Minibinder mutants against an archaeal HEPN domain-containing protein

Target sequence: MFRSLTPQEVYDKLATEGSYQEAHLDKDEVKKVLTMTMEDYECGKTVRKMSHPSWRVVFNVHYDVFRELCDQLMRFKKQKVSNHQGLFAFIVLHFEDLALDWDFLEKIRTTRNKNKYEGLDISKQVWQQAELQFDLYISGLKKEIEEKLNS

Starting binder, the first template: DDEEDDADSIEDPGETPEEKRRRKQRRKYRKAARIIRRGLRYLDRNAGADDEFWDRVVADLIAQVDAVLAE

Structure prediction before any mutation:
Amino acid sequence: MFRSLTPQEVYDKLATEGSYQEAHLDKDEVKKVLTMTMEDYECGKTVRKMSHPSWRVVFNVHYDVFRELCDQLMRFKKQKVSNHQGLFAFIVLHFEDLALDWDFLEKIRTTRNKNKYEGLDISKQVWQQAELQFDLYISGLKKEIEEKLNS
Amino acid sequence: DDEEDDADSIEDPGETPEEKRRRKQRRKYRKAARIIRRGLRYLDRNAGADDEFWDRVVADLIAQVDAVLAE
């Protein structure tokens, strides 16, 4: 049976294809983007507490916050990548302290892709299964970025 | 997904203080994620459509996670 790629296999494939590019680290820009990203997160937390929110909107806001934090953290390695799978693989491999669960990252990425490209809605149950890990990982990424901004 | 015998619980005699801090941090995040995963499986089996029950258990899971991260 065909198996899912590991983070290392994704990284090796995309590195061979030249997908990882050099990027400039600008701490002032990272700080500005972090502020805006955390404002978006607060908005997402407000929407998810409504009585009948669009769970698709809730999920996608949290996904976008998580992805943007990964992108900003990657800038401290002076690299960038536009491919979401490659971004997540890079973060898993190079920021082991965050202990991000690759299977969870693959699940949220494929869920968002099914919504975006196949028009499949995102249910409350799908959001509920992701909620606590989104919050845990967003908190960990924020703290790691703040630590690097102050060093 | 064993509780206490993963590689991050094992001290490496040659590790630097920073490597030790990173290992302990990874262990905390893995423990927190395990608490969440177990709690969500419990909810999936037991909560049905009861949103109030779901929310109460989630609040308890958040408290457990916070305690682990504060260690």

Nothing here was measured in the laboratory: all structures and binding effects are computational predictions.

1. What does R26H+R30M+A33M do in the binder's first helix? R26 forms a salt bridge with target D97 and rests against E96, while R30 and A33 only graze the target. Prediction: The calculation strongly disfavors this mutant and cannot place it reliably. Losing the salt bridge may contribute.

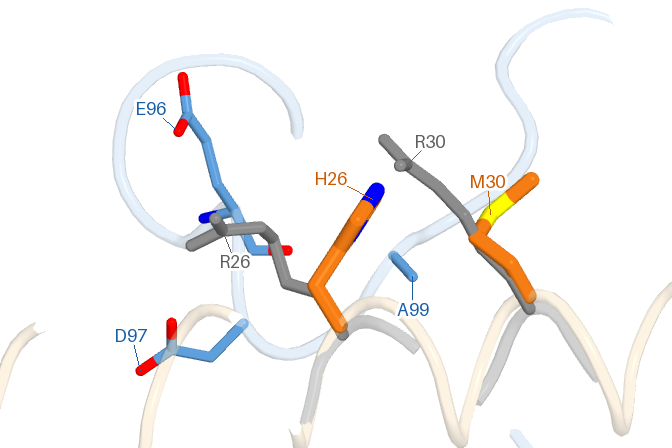
R26H+R30M near target E96, D97 and A99, with old side chains gray, new ones orange and target residues blue. Each close-up shows one of several predicted models, with close polar atoms joined by dashes; the text counts only contacts that most of the models share.

2. How does R26G+A32K+A33K fare? R26 pairs with target D97, and both alanines face target L136. Prediction: It is strongly disfavored, with no dependable bound structure. Lysines may crowd the target's hydrophobic L136, while glycine gives up a charge pair and could loosen the helix.

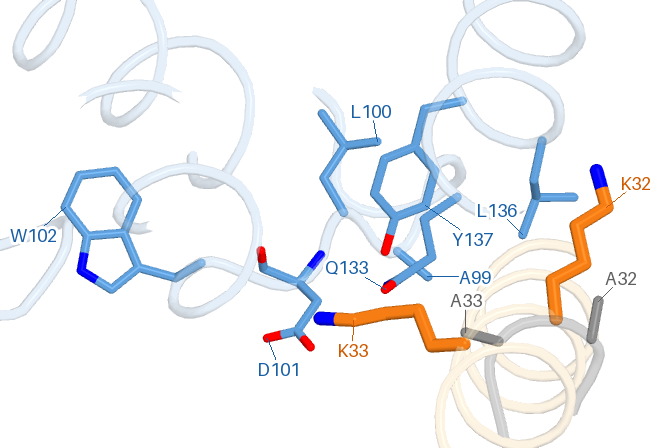
A32K+A33K beside target Q133, L136 and Y137.

3. What happens with L40N, where a first-helix leucine lies against target Q129? Prediction: The calculation strongly favors it, and it becomes the template. N40 hydrogen-bonds to the backbone of target Q129, and its own backbone bonds to that residue too, suggesting that this site suits a small polar amide. The binder shifts, bringing its R22 to target E147 and giving its Y29 a hydrogen bond to target S139.

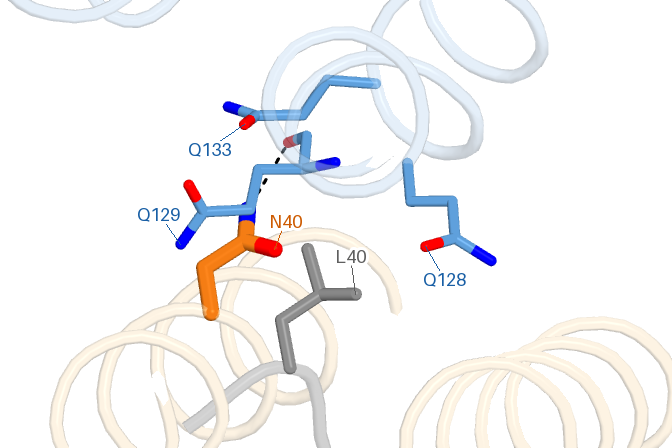
L40N with target Q128, Q129 and Q133.

4. What about R30F+A33E+I36L in the first helix? R30 contacts target A99, A33 grazes target L136, and I36 sits against target L132, Q133 and L136. Prediction: This mutant is disfavored. F30 and L36 keep the same partners. E33 hydrogen-bonds to target Q133 and Y137 but approaches target D101, whose like charge may outweigh those bonds.

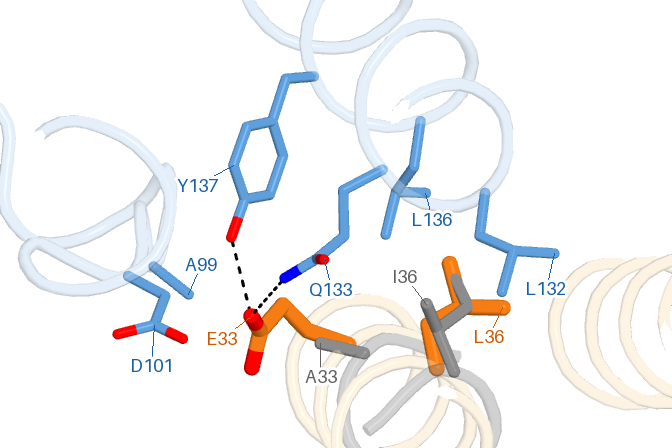
A33E+I36L among target D101, L132, Q133, L136 and Y137.

5. How does R21K+L61F+V65F compare? First-helix R21 pairs with target E147; in the second helix, V65 contacts target L132 and L61 brushes it. Prediction: It is strongly disfavored. K21 loses the salt bridge, F61 meets target L132, and F65 reaches target L136 and G140. The binder moves and its Y29 leaves target L136, perhaps displaced by the added bulk.

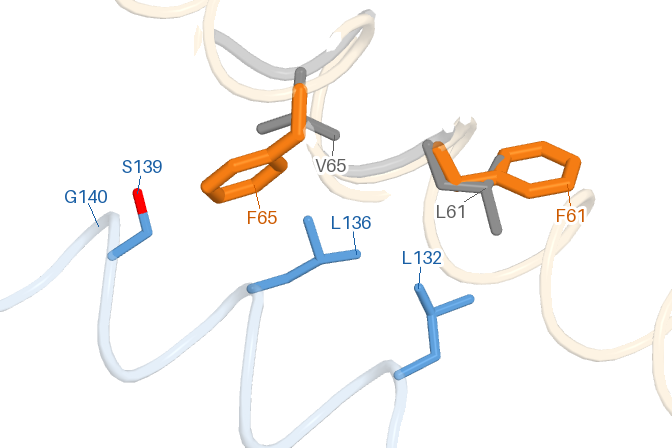
L61F+V65F near target L132, L136 and G140.

6. What follows from R21K+N40T+V58K? R21 pairs with target E147, N40 bonds to target Q129, and second-helix V58 touches target Q128. Prediction: The calculation disfavors the combination. K58 gains a salt bridge to target E131, but the binder shifts, T40 lacks the hydrogen bonds, and positions 21 and 26 lose their charge pairs. The losses probably exceed the gain.

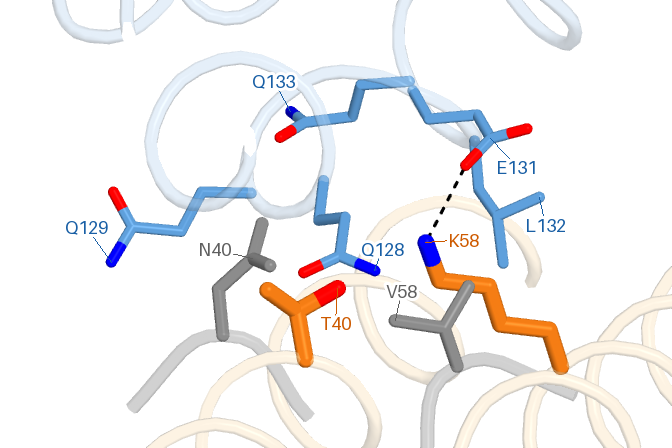
N40T+V58K with target Q128, Q129, E131 and L132.

7. What is the effect of R26N+W54F+V65E? R26 pairs with target D97, second-helix W54 lies across target Q125, Q128 and Q129, and V65 meets target L132. Prediction: The mutant is disfavored. F54 keeps all three glutamine partners, but N26 and E65 make only faint contact. A lost salt bridge and poorer hydrophobic packing are plausible causes.

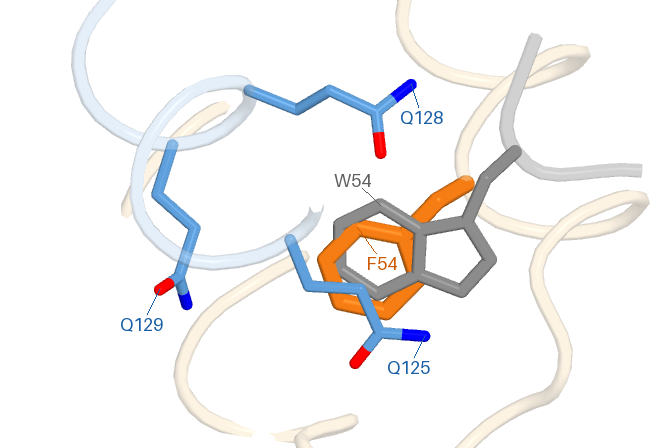
W54F against target Q125, Q128 and Q129.

8. What does D55L do alone? This second-helix aspartate forms a salt bridge with target K124 and a hydrogen bond with target Q128. Prediction: It is strongly disfavored by the calculation. L55 finds no lasting partner. Although binder D51 takes over the pairing with target K124, the polar contacts at position 55 appear hard to replace.

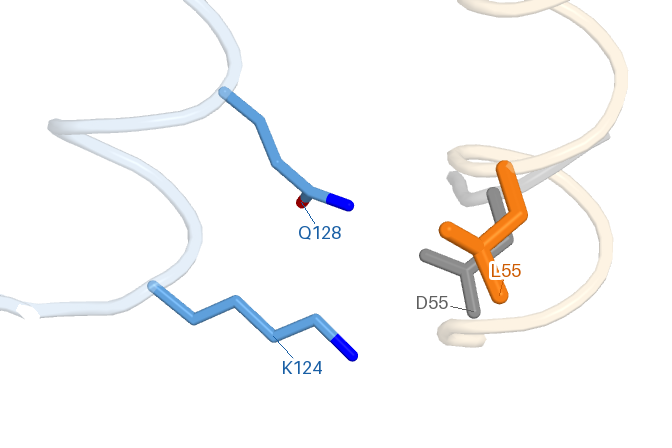
D55L beside target K124 and Q128.

9. How about L61R, at a leucine that only skims target L132? Prediction: The calculation strongly disfavors it. R61 lies against target L132, and binder N40 loses its backbone hydrogen bond to target Q129. Placing a charge in hydrophobic surroundings may also be costly.

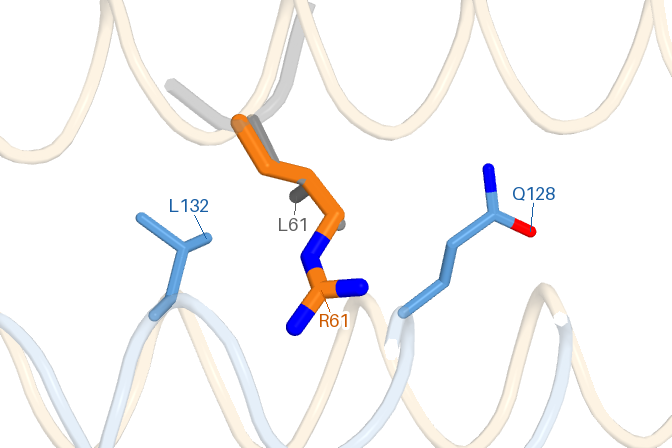
L61R near target Q128 and L132.

10. What comes of W54Y, which changes the ring covering target Q125, Q128 and Q129? Prediction: It is strongly disfavored, and its placement is uncertain. Tryptophan's broad face may fit best. Phenylalanine keeps these contacts in mutant 7, so tyrosine's hydroxyl could matter as well as its size.

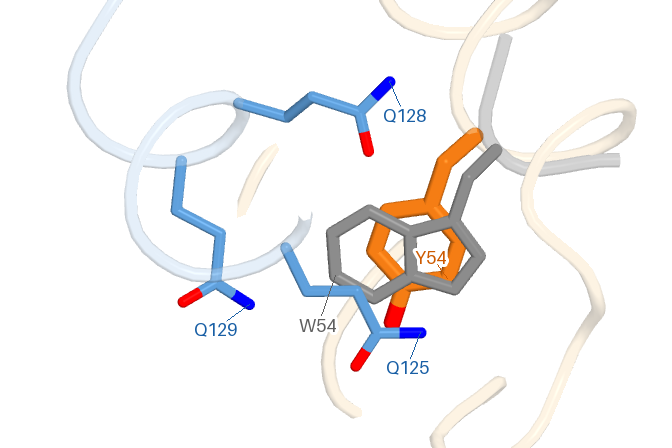
W54Y with target Q125, Q128 and Q129.

11. Where does Y29R+A33R+D44L lead? In the first helix, Y29 contacts target L136, S139 and G140, A33 grazes target L136, and D44 hydrogen-bonds to target Q129. Prediction: The calculation is roughly indifferent, and the template stays. The binder docks differently, with R29 on target A99, L44 on target Q128 and Q129, and R33 unengaged. These contacts do not explain the near tie.

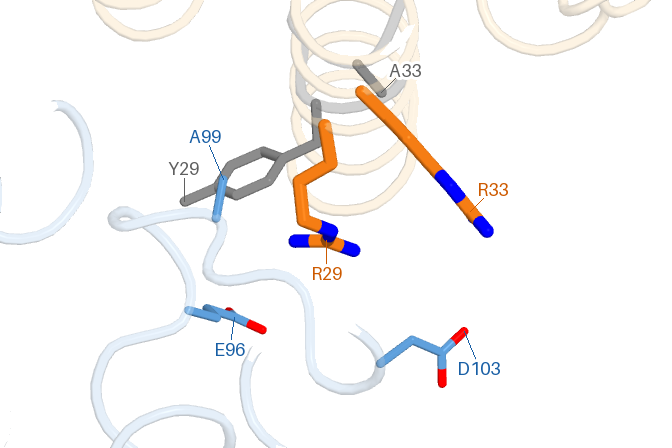
Y29R+A33R with target E96, A99 and D103.

12. How does A33F+D44Y+V58L perform? A33 lies near target L136, D44 bonds to target Q129, and V58 touches target Q128. Prediction: This combination is strongly disfavored. F33 reaches target D101 and Q133, and L58 meets target L132, but Y44 hardly engages. Binder positions 29, 40 and 44 lose hydrogen bonding, which the added packing apparently cannot repay.

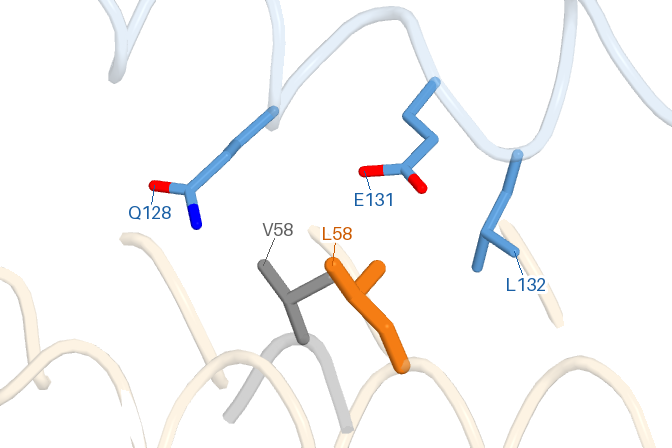
V58L near target Q128, E131 and L132.

13. What does Q25N+N40D+I62Y bring? First-helix Q25 brushes target K143, N40 bonds to target Q129, and second-helix I62 rests on target L132. Prediction: The calculation disfavors it. N25 disengages, yet D40 pairs with target K107 and Y62 hydrogen-bonds to target E131 and D135. The cause is unclear, though D40 lacks asparagine's bond to the backbone of target Q129.

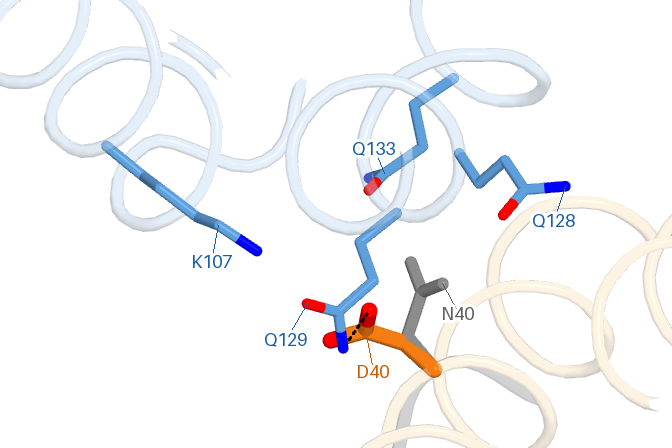
N40D among target K107, Q128, Q129 and Q133.

14. And R22E+I36Y+D44L, all in the first helix? R22 pairs with target E147, I36 nestles against target L132, Q133 and L136, and D44 bonds to target Q129. Prediction: It is strongly disfavored, and no trustworthy complex emerges. E22 may repel target E147, and tyrosine may be too large for position 36.

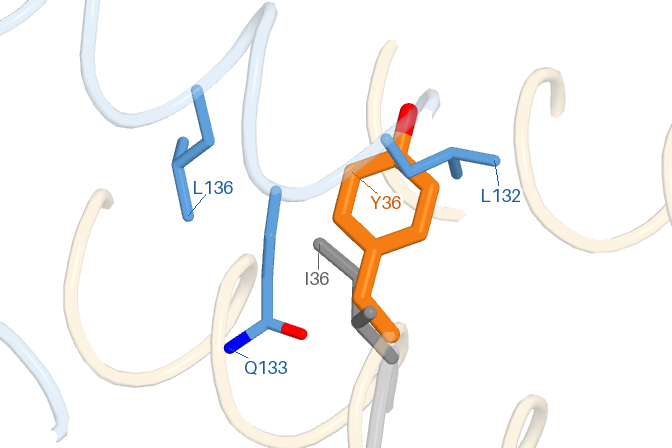
I36Y beside target L132, Q133 and L136.

15. What results from R22H+R26K+I36L? The arginines pair with target E147 and D97 respectively, and I36 contacts target L132, Q133 and L136. Prediction: The calculation strongly disfavors this mutant. L36 keeps its partners and K26 switches to target E144, but neither H22 nor R21 holds target E147. Disrupting this charge network is a likely cost.

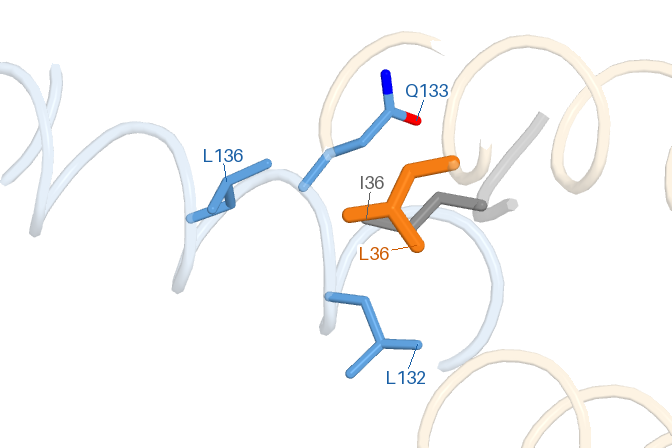
I36L against target L132, Q133 and L136.

16. How does I36M+R37K+L69V turn out? I36 and second-helix L69 both contact target L136, while first-helix R37 skims target D101. Prediction: It is disfavored. K37 remains peripheral, but M36 and A32 lose target L136 and V69 scarcely reaches it. Thinner coverage of that leucine probably weakens predicted binding.

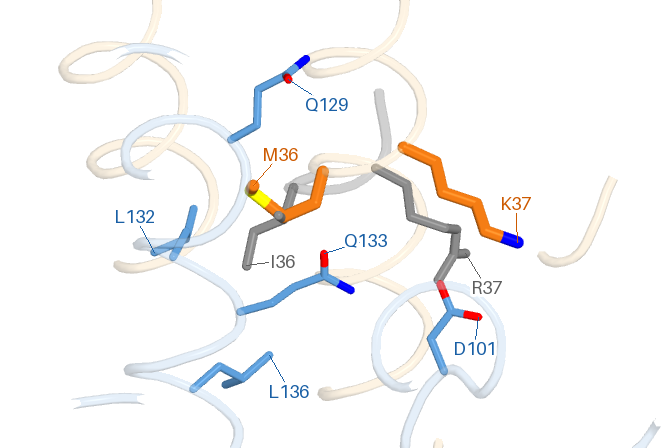
I36M+R37K near target D101, L132, Q133 and L136.

17. What happens with R21K+Q25R+I62R? R21 pairs with target E147, Q25 brushes target K143, and I62 rests on target L132. Prediction: The mutant is favored by the calculation and becomes the template. K21 disengages, but R25 forms salt bridges with target E144 and E147. R62 keeps target L132 and pairs with target E131 and D135, despite the target's positive R48 nearby. Better charge matching is the likely reason, though no single mutation can be credited.

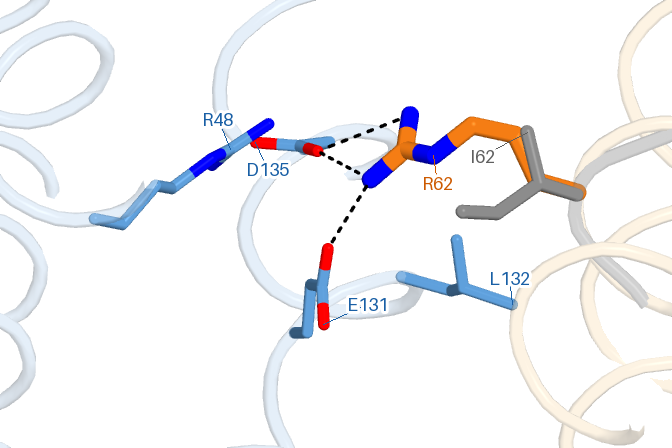
I62R with target R48, E131, L132 and D135.

The best design overall carries R21K+Q25R+N40+I62R's substitutions, with N40 coming from L40N, and is strongly favored over the start by the calculation: DDEEDDADSIEDPGETPEEKKRRKRRRKYRKAARIIRRGNRYLDRNAGADDEFWDRVVADLRAQVDAVLAE

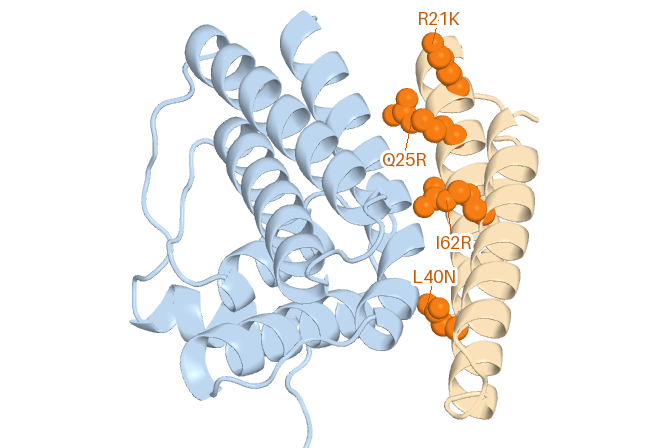
The whole final complex, with the target pale blue, the binder pale orange and side chains that differ from the start as orange spheres.

What does this target want from a binder? The predictions favor a snug hydrophobic center, with binder Y29, A32, I36, L61 and L69 covering target L132 and L136. Beside it, they favor tryptophan at 54 across the target's glutamines, asparagine at 40 bonding to target Q129, and aspartate at 55 meeting target K124 and Q128. Single mutations support the choices at 40, 54, 55 and 61 most directly.

Evidence from combined mutations points to arginines at binder positions 22, 25, 26 and 62, facing the target's acidic D97, E131, D135, E144 and E147. The predictions generally disfavor removing those charges, putting charge or extra bulk into the hydrophobic center, uncovering target L136, and trading established hydrogen bonds for more packing.